# Reading an antibody interface with a replication initiation protein

The target is a bacterial replication initiation protein, or possibly one domain of it. The site combines an acidic patch of helix with a basic stretch where two strands meet in a short loop.

Target sequence: SSTYSIRMYELLQQFRSTGDRTIAIDDFRTMLAVEDKYQQFKDLNKMIIKPAIAELNEKSDLVVTVETIKKGRTVVALHFRFKEDKQIKMTI

Starting antibody Fv: VH: QVQLVQSGAEVKKPGASVKVSCKAFGYTFTEYDIHWVRQAPGQGLEWVGWIWPKNGDINYAQKFQGRVTMTRDTSISTAYMELSRLRSDDTAVYYCARHNDDLRSLDIWGQGTMVTVSS VL: DIQMTQSPSSVSASVGDRVTIACRASESIYKYLNWYQQRPGKAPQLLIYAASNLQSGVPSRFSGSGSGTDFTLTINSLQPEDFATYYCQQDKGLSTTFGGGTKLEIK

Folding the sequences together gives this model.
Amino acid sequence: SSTYSIRMYELLQQFRSTGDRTIAIDDFRTMLAVEDKYQQFKDLNKMIIKPAIAELNEKSDLVVTVETIKKGRTVVALHFRFKEDKQIKMTI
Amino acid sequence: QVQLVQSGAEVKKPGASVKVSCKAFGYTFTEYDIHWVRQAPGQGLEWVGWIWPKNGDINYAQKFQGRVTMTRDTSISTAYMELSRLRSDDTAVYYCARHNDDLRSLDIWGQGTMVTVSS
Amino acid sequence: DIQMTQSPSSVSASVGDRVTIACRASESIYKYLNWYQQRPGKAPQLLIYAASNLQSGVPSRFSGSGSGTDFTLTINSLQPEDFATYYCQQDKGLSTTFGGGTKLEIK
């Protein structure tokens, strides 16, 4: 939803100088206030992460991708890469 | 029944390399990370890194970056740790340990391999 | 890296005593804190995982508590086999770190 997209935008802007950031999955859940939702990663990804990234790429001044970081079979972190679009599209 | 068996003690000179093996028994080797942890005489535990046997992904502690290589041979359920450019402060017992995702912990440990680096 | 600080570094105690060992993380590790026991000359063994869960076969006199940054291992009614070194370990993310250890000695 737009709420999660706004929270993700704010999260990524904290690291705009580097253009990428690796965030532990539990820190990510805390920042987005979703500690109690979608306990399995596949559901979190489907319901929160993918839609939020899609909305940011469509409606914001960021171009964002994400990759999962695993230890064994467990997703333990997310690696975001992002940059500002030179044609700024701020509709949020 | 579930166990990790490591190769025997090694004595090396400074500047050499050592390769320690860790063979898994009693479980599906490709389904658990293998961590390497060392312990210098009289000292605590120091994490060296891990390998995911299914695809060979690794993560090394920054201290060992550039000197350690972790590999595996899934056909014989064996993990390896190679440490190069040895120095005297690399003298330690080197352990391999299985990481269990369900527990998020190191639930099975090998017996340890003493590596002594002396001139 | 996340630093793990154990205290005390050593403790002397008698059989039957209660001992408490502390472990502090430099940032929140949530519940991803493990405790290991290492008897002299032996490999470490998992004692407690996820801060408070006893590994199979571990006596009920061992207990763990805490979350976030502050964690405690408690041993009630010490037995002779409990004289060992204890390590905490964080398992929050991609890397892991151990505390410096606490040596429990017989008084």

Every structure and every shift in binding described here comes from computation, with nothing measured. Antibody residues are marked HC (heavy chain) or LC (light chain) and numbered sequentially along each chain. Unmarked residues are the target's, including Asp26, Asp27 and Thr30 in the helix, Lys71 on a strand, and Gly72 and Arg73 in the loop.

## Around Lys71 and the loop

Variant 1. HC Trp52 rests against Gly72 and Arg73, LC Tyr32 hydrogen-bonds to Asp26, and LC Ser95 grazes Lys71. What follows from HC W52F + LC Y32F + LC S95N?

Prediction: Predicted affinity is lower than for the starting design, which is kept. No reliable pose emerges. The smaller HC ring or the missing LC hydroxyl could be responsible.

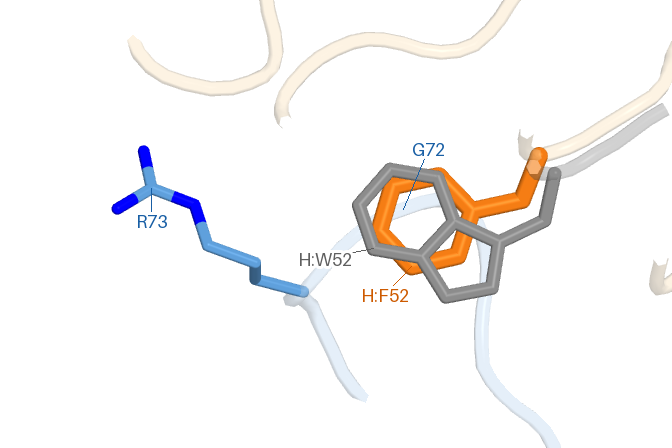
HC W52F beside Gly72 and Arg73, with the old side chain gray, the new one orange and target residues blue. Throughout, dashed lines are the polar contacts of just the one model drawn; only those that persist from model to model count as bonds in the text.

Variant 2. LC Thr96, in CDR3, has no lasting contact with the target. What does LC T96D do?

Prediction: It is predicted to strengthen binding and is carried forward. LC Asp96 joins LC Asp91 in salt-bridging Lys71, probably compensating its charge more fully. Elsewhere, HC Asp101 gains hydrogen bonds to Thr74, while HC Trp50 and HC Trp52 lose some packing.

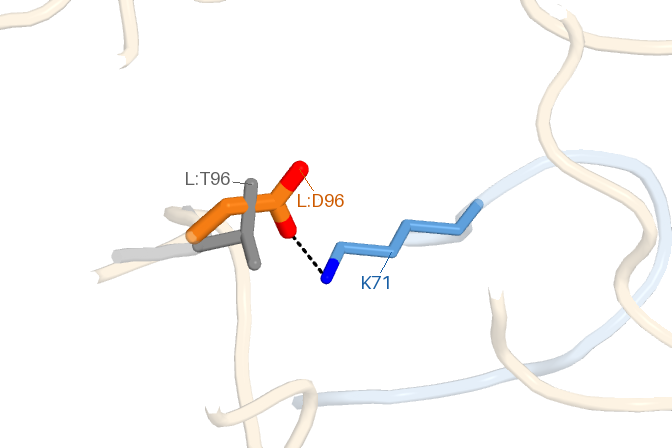
LC T96D beside Lys71.

## The CDR1 loops and the acidic helix

Variant 3. HC Glu31 salt-bridges Arg73, HC Asp33 contacts Lys71 and the Gly72 backbone, and LC Tyr30 hydrogen-bonds to Asp27, Thr30 and the Asp26 backbone. How does HC E31Q + HC D33N + LC Y30H fare?

Prediction: It is superior by the score and becomes the best design so far. Both new amides only brush the target, while LC His30 lies against Asp26 and hydrogen-bonds to Asp27. The HC tryptophans regain their packing, which may offset the lost polar contacts, but no single change can be credited.

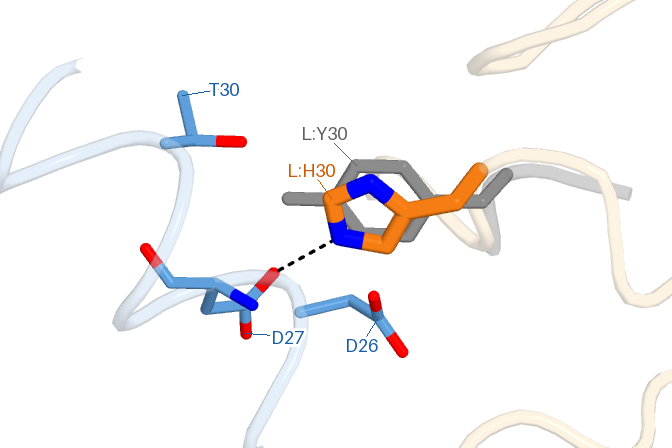
LC Y30H beside Asp26, Asp27 and Thr30.

Variant 4. LC Lys92 leans on Ala24 and forms a salt bridge with Asp27. What is the effect of LC K92Y?

Prediction: The predicted loss is large. LC Tyr92 still touches Ala24 and hydrogen-bonds to Asp27, so the missing positive charge beside this acidic helix is the likely cause.

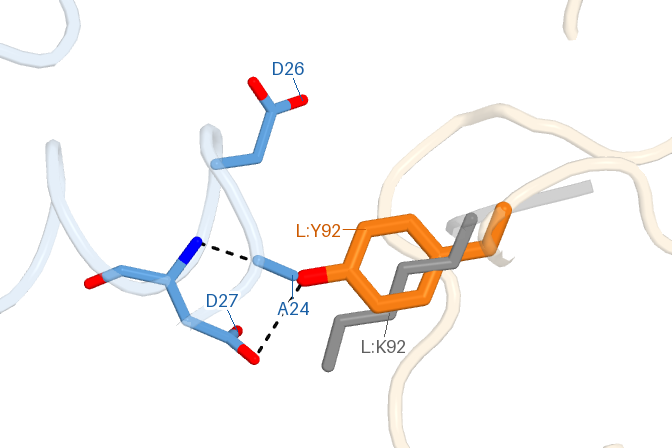
LC K92Y beside Ala24, Asp26 and Asp27.

Variant 5. HC Gln31 grazes Arg73, HC Arg104 grazes Thr74 and Val76, and LC Asp91 pairs with Lys71. What about HC Q31G + HC R104Y + LC D91Y?

Prediction: This is predicted to be very damaging, and the complex cannot be placed with confidence. Replacing an acidic partner of Lys71 with a bulky ring is a plausible cause, though it is not isolated.

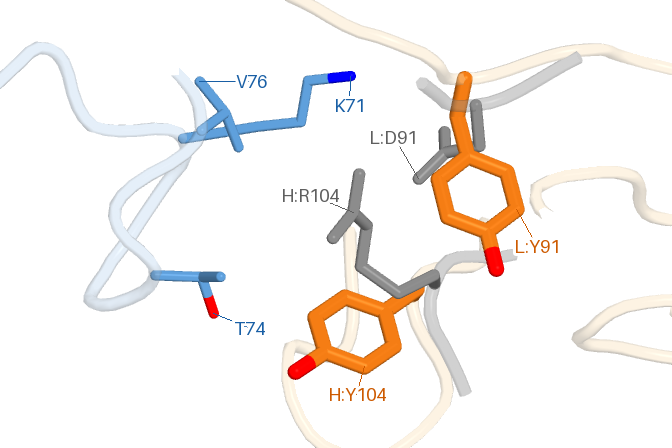
HC R104Y + LC D91Y beside Lys71, Thr74 and Val76.

Variant 6. HC Gln31 and HC His99 lightly touch Arg73 and Lys71, respectively, and LC His30 contacts Asp26 and Asp27. How does HC Q31Y + HC H99E + LC H30R compare?

Prediction: It is far inferior by the score. The new charges look complementary on paper, but without a dependable pose, contacts cannot explain the result.

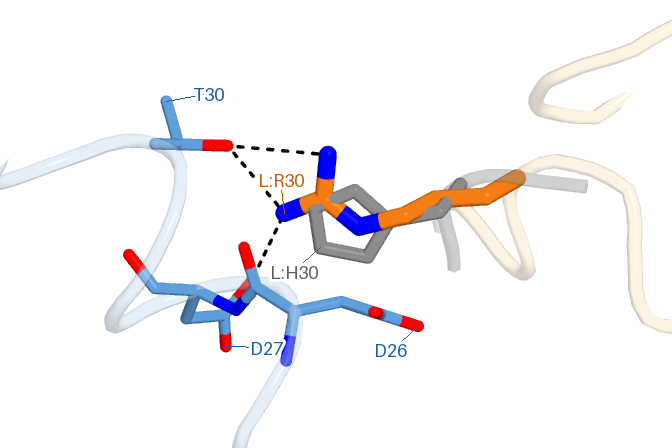
LC H30R beside Asp26, Asp27 and Thr30.

Variant 7. HC Gln31 and HC Asn33 skim the Lys71 to Arg73 stretch, while LC His30 hydrogen-bonds to Asp27. What does HC Q31D + HC N33D + LC H30Y bring?

Prediction: Predicted affinity is much lower. The Arg73 salt bridge and the bonds to Gly72 and Thr30 return, but HC Trp52 slips off Arg73 and LC Leu94 off Val76. The acids may cost more to strip of water than their contacts repay.

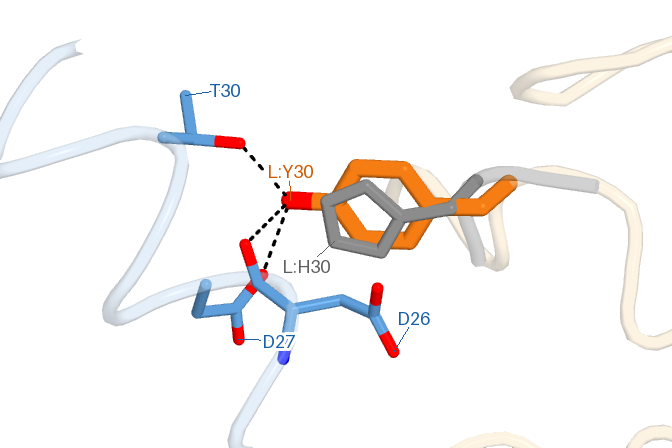
LC H30Y beside Asp26, Asp27 and Thr30.

Variant 8. The same HC amides touch the target only faintly, as does HC Arg104 near Thr74 and Val76. What happens with HC Q31E + HC N33L + HC R104I?

Prediction: It is predicted to weaken binding. HC Glu31 salt-bridges Arg73, HC Leu33 packs against Lys71, and HC Ile104 makes no lasting contact. HC Asp101 loses its bond to the Arg73 backbone, which may contribute.

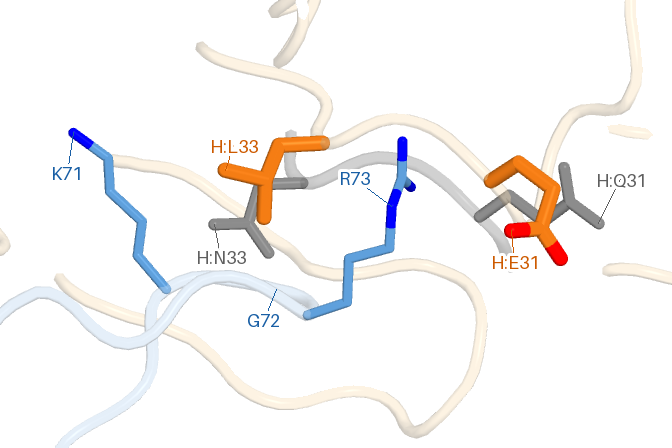
HC Q31E + HC N33L beside Lys71, Gly72 and Arg73.

## HC CDR3 and CDR2 along the loop

Variant 9. HC Asp101 holds Arg73 by both backbone and charge, whereas HC Gln31 and HC His99 just reach Arg73 and Lys71. How does HC Q31Y + HC H99E + HC D101E fare?

Prediction: The result is a predicted loss. HC Tyr31 bonds to the Arg73 backbone and HC Glu99 salt-bridges Lys71. HC Glu101 hydrogen-bonds to Thr74 but lacks the Arg73 salt bridge, perhaps because its extra length misplaces the charge.

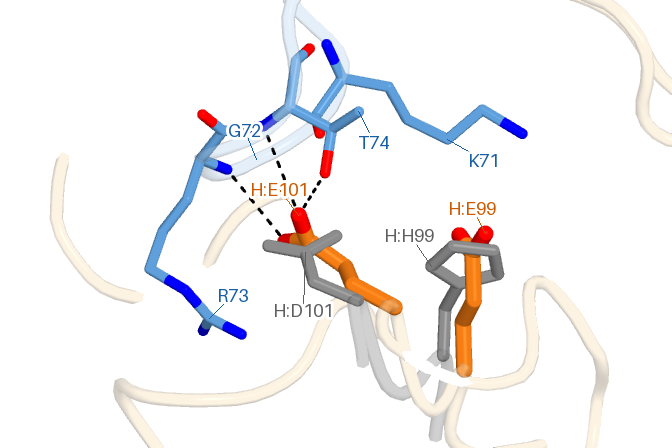
HC H99E + HC D101E beside Lys71, Gly72, Arg73 and Thr74.

Variant 10. HC Asp101 pairs with Arg73, LC Ser28 brushes Asp27, and LC Asp91 pairs with Lys71. What follows from HC D101I + LC S28D + LC D91E?

Prediction: Binding is predicted to weaken greatly. LC Glu91 keeps the salt bridge and LC Asp28 stays peripheral, but HC Ile101 merely rests on Thr74. Losing the hold on Arg73, along with the bond from LC Tyr32 to Asp26, probably outweighs a new bridge from HC Arg104 to Asp26.

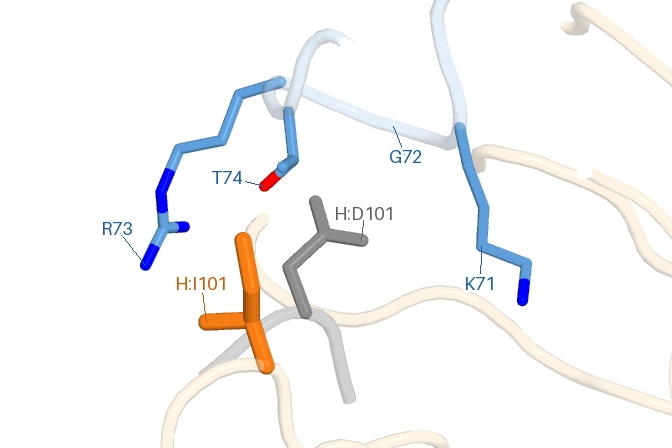
HC D101I beside Lys71, Gly72, Arg73 and Thr74.

Variant 11. HC Trp52 covers Gly72 and Arg73. What does HC W52Y do?

Prediction: It is predicted to be tolerated, ranking about level, and the tryptophan stays. HC Tyr52 covers only Gly72, while HC Asn33 gains a bond to that residue's backbone. The two effects may cancel.

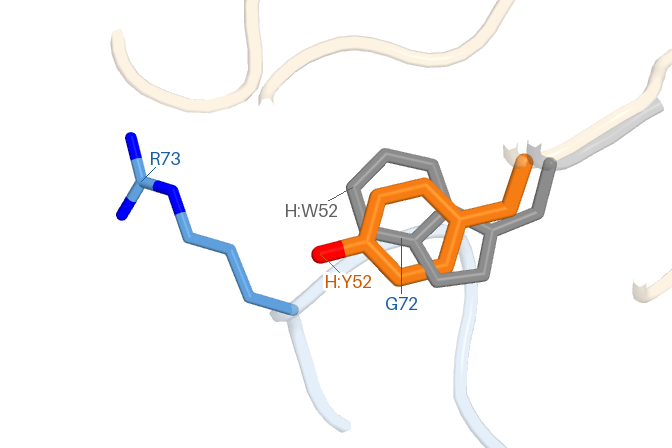
HC W52Y beside Gly72 and Arg73.

## LC CDR3 and its neighbors

Variant 12. HC His99 grazes Lys71, LC Asp96 salt-bridges it, and LC His30 meets Asp26 and Asp27. What about HC H99Y + LC H30K + LC D96W?

Prediction: A large predicted loss follows, with no trustworthy pose. LC Trp96 removes a charge partner of Lys71 and may crowd it, although the other changes could share the blame.

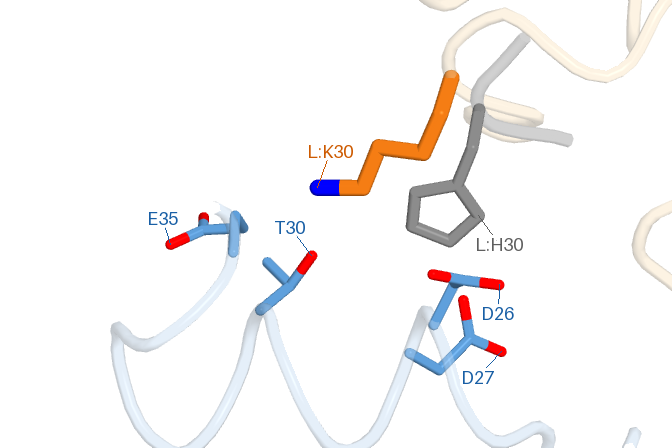
LC H30K, laid onto the earlier design's pose, beside Asp26, Asp27, Thr30 and Glu35.

Variant 13. HC Arg104 skims Thr74 and Val76, while the LC Gly93 backbone and LC Asp96 both engage Lys71. How does HC R104Y + LC G93L + LC D96Y compare?

Prediction: It is far inferior by the score, and its placement is uncertain. More bulk and less negative charge around Lys71 offer a likely explanation.

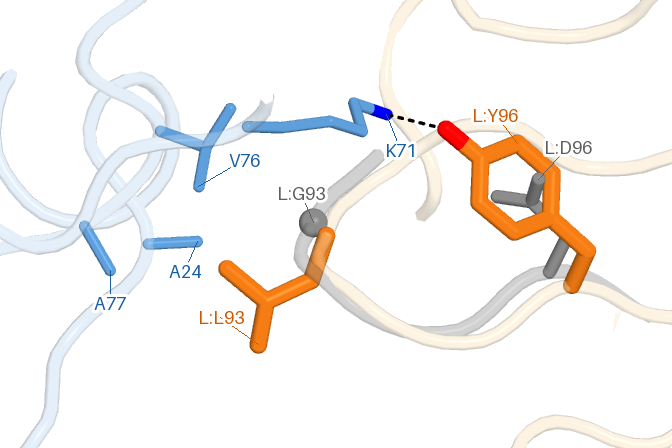
LC G93L + LC D96Y beside Ala24, Lys71, Val76 and Ala77.

Variant 14. HC Trp50 lies against Lys71, LC Tyr32 against Asp26, and LC Leu94 against Ile69 and Val76. What is the effect of HC W50E + LC Y32H + LC L94V?

Prediction: It is predicted to be very damaging. HC Glu50 touches Lys71 without a salt bridge, and LC His32 keeps the Asp26 hydrogen bond but loses the packing. LC Val94 gains a backbone bond to Lys71 but no longer reaches Val76. The smaller side chains probably bury less surface.

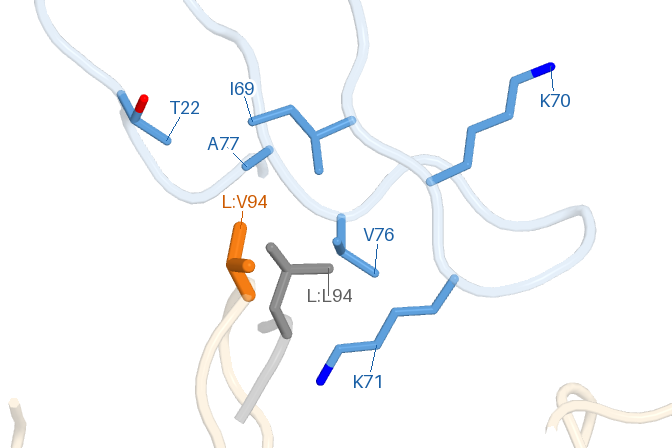
LC L94V with nearby target residues, including Ile69, Lys71 and Val76.

Variant 15. HC His99 brushes Lys71, LC His30 contacts Asp26 and Asp27, and the LC Gly93 backbone bonds to Lys71. What does HC H99R + LC H30Y + LC G93A bring?

Prediction: It is predicted to be advantageous, and all three changes are carried forward. HC Arg99 packs against Lys71 and hydrogen-bonds to its backbone and to Thr74. LC Tyr30 reaches Thr30 again, and LC Ala93 keeps the backbone bond. Together, the added contacts seem to outweigh the repulsion between HC Arg99 and Lys71.

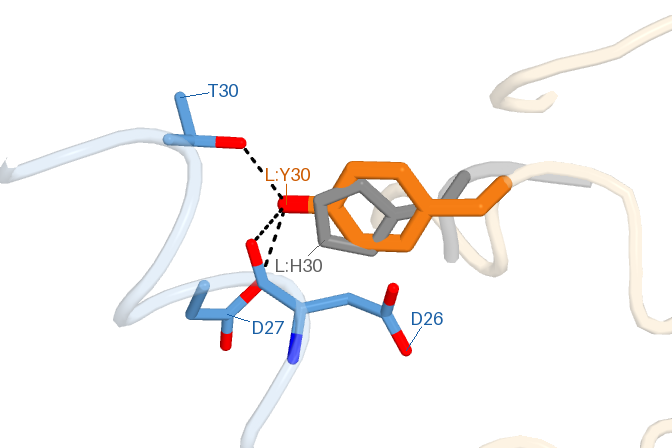
LC H30Y beside Asp26, Asp27 and Thr30.

Variant 16. LC Tyr32 hydrogen-bonds to Asp26, while the LC Ala93 backbone and LC Asp96 hold Lys71. What happens with LC Y32L + LC A93L + LC D96L?

Prediction: Predicted affinity is far lower than for the best design so far, and no convincing pose is found. Leucine side chains can supply neither the hydrogen bond nor the salt bridge, and may crowd Lys71.

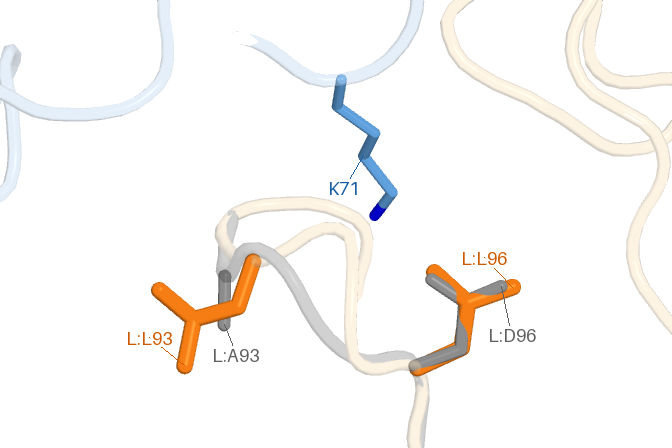
LC A93L + LC D96L, laid onto the earlier design's pose, beside Lys71.

## The whole interface

Variant 15 is the best overall, with predicted affinity far higher than at the start. It carries HC E31Q + HC D33N + HC H99R + LC G93A + LC T96D, and its interface is modelled with confidence.

Final design: VH: QVQLVQSGAEVKKPGASVKVSCKAFGYTFTQYNIHWVRQAPGQGLEWVGWIWPKNGDINYAQKFQGRVTMTRDTSISTAYMELSRLRSDDTAVYYCARRNDDLRSLDIWGQGTMVTVSS VL: DIQMTQSPSSVSASVGDRVTIACRASESIYKYLNWYQQRPGKAPQLLIYAASNLQSGVPSRFSGSGSGTDFTLTINSLQPEDFATYYCQQDKALSDTFGGGTKLEIK

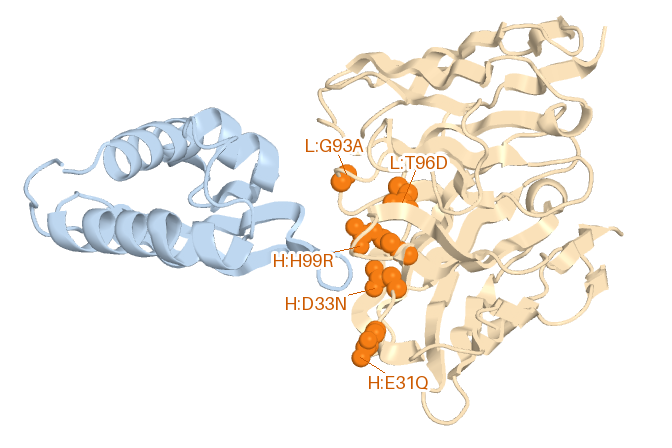
The final complex, with the target pale blue, the binder pale orange and side chains that differ from the start as orange spheres.

The predictions favor specific charge pairs, most clearly LC Asp96 with Lys71 and LC Lys92 with Asp27, each supported by a single change. Combined changes suggest keeping LC Asp91 on Lys71 and HC Asp101 on Arg73, with neutral amides at HC 31 and 33 and a long hydrogen-bond donor, arginine, at HC 99.

For packing, they favor HC Trp50 on Lys71, tryptophan or tyrosine at HC 52 over the loop, and LC Leu94 on Ile69 and Val76. The helix suits rings that can hydrogen-bond: tyrosine at LC 32, and tyrosine or histidine at LC 30. The predictions disfavor bulky, uncharged side chains at LC 91, 93 and 96, and salt bridges added at the expense of existing packing or backbone bonds.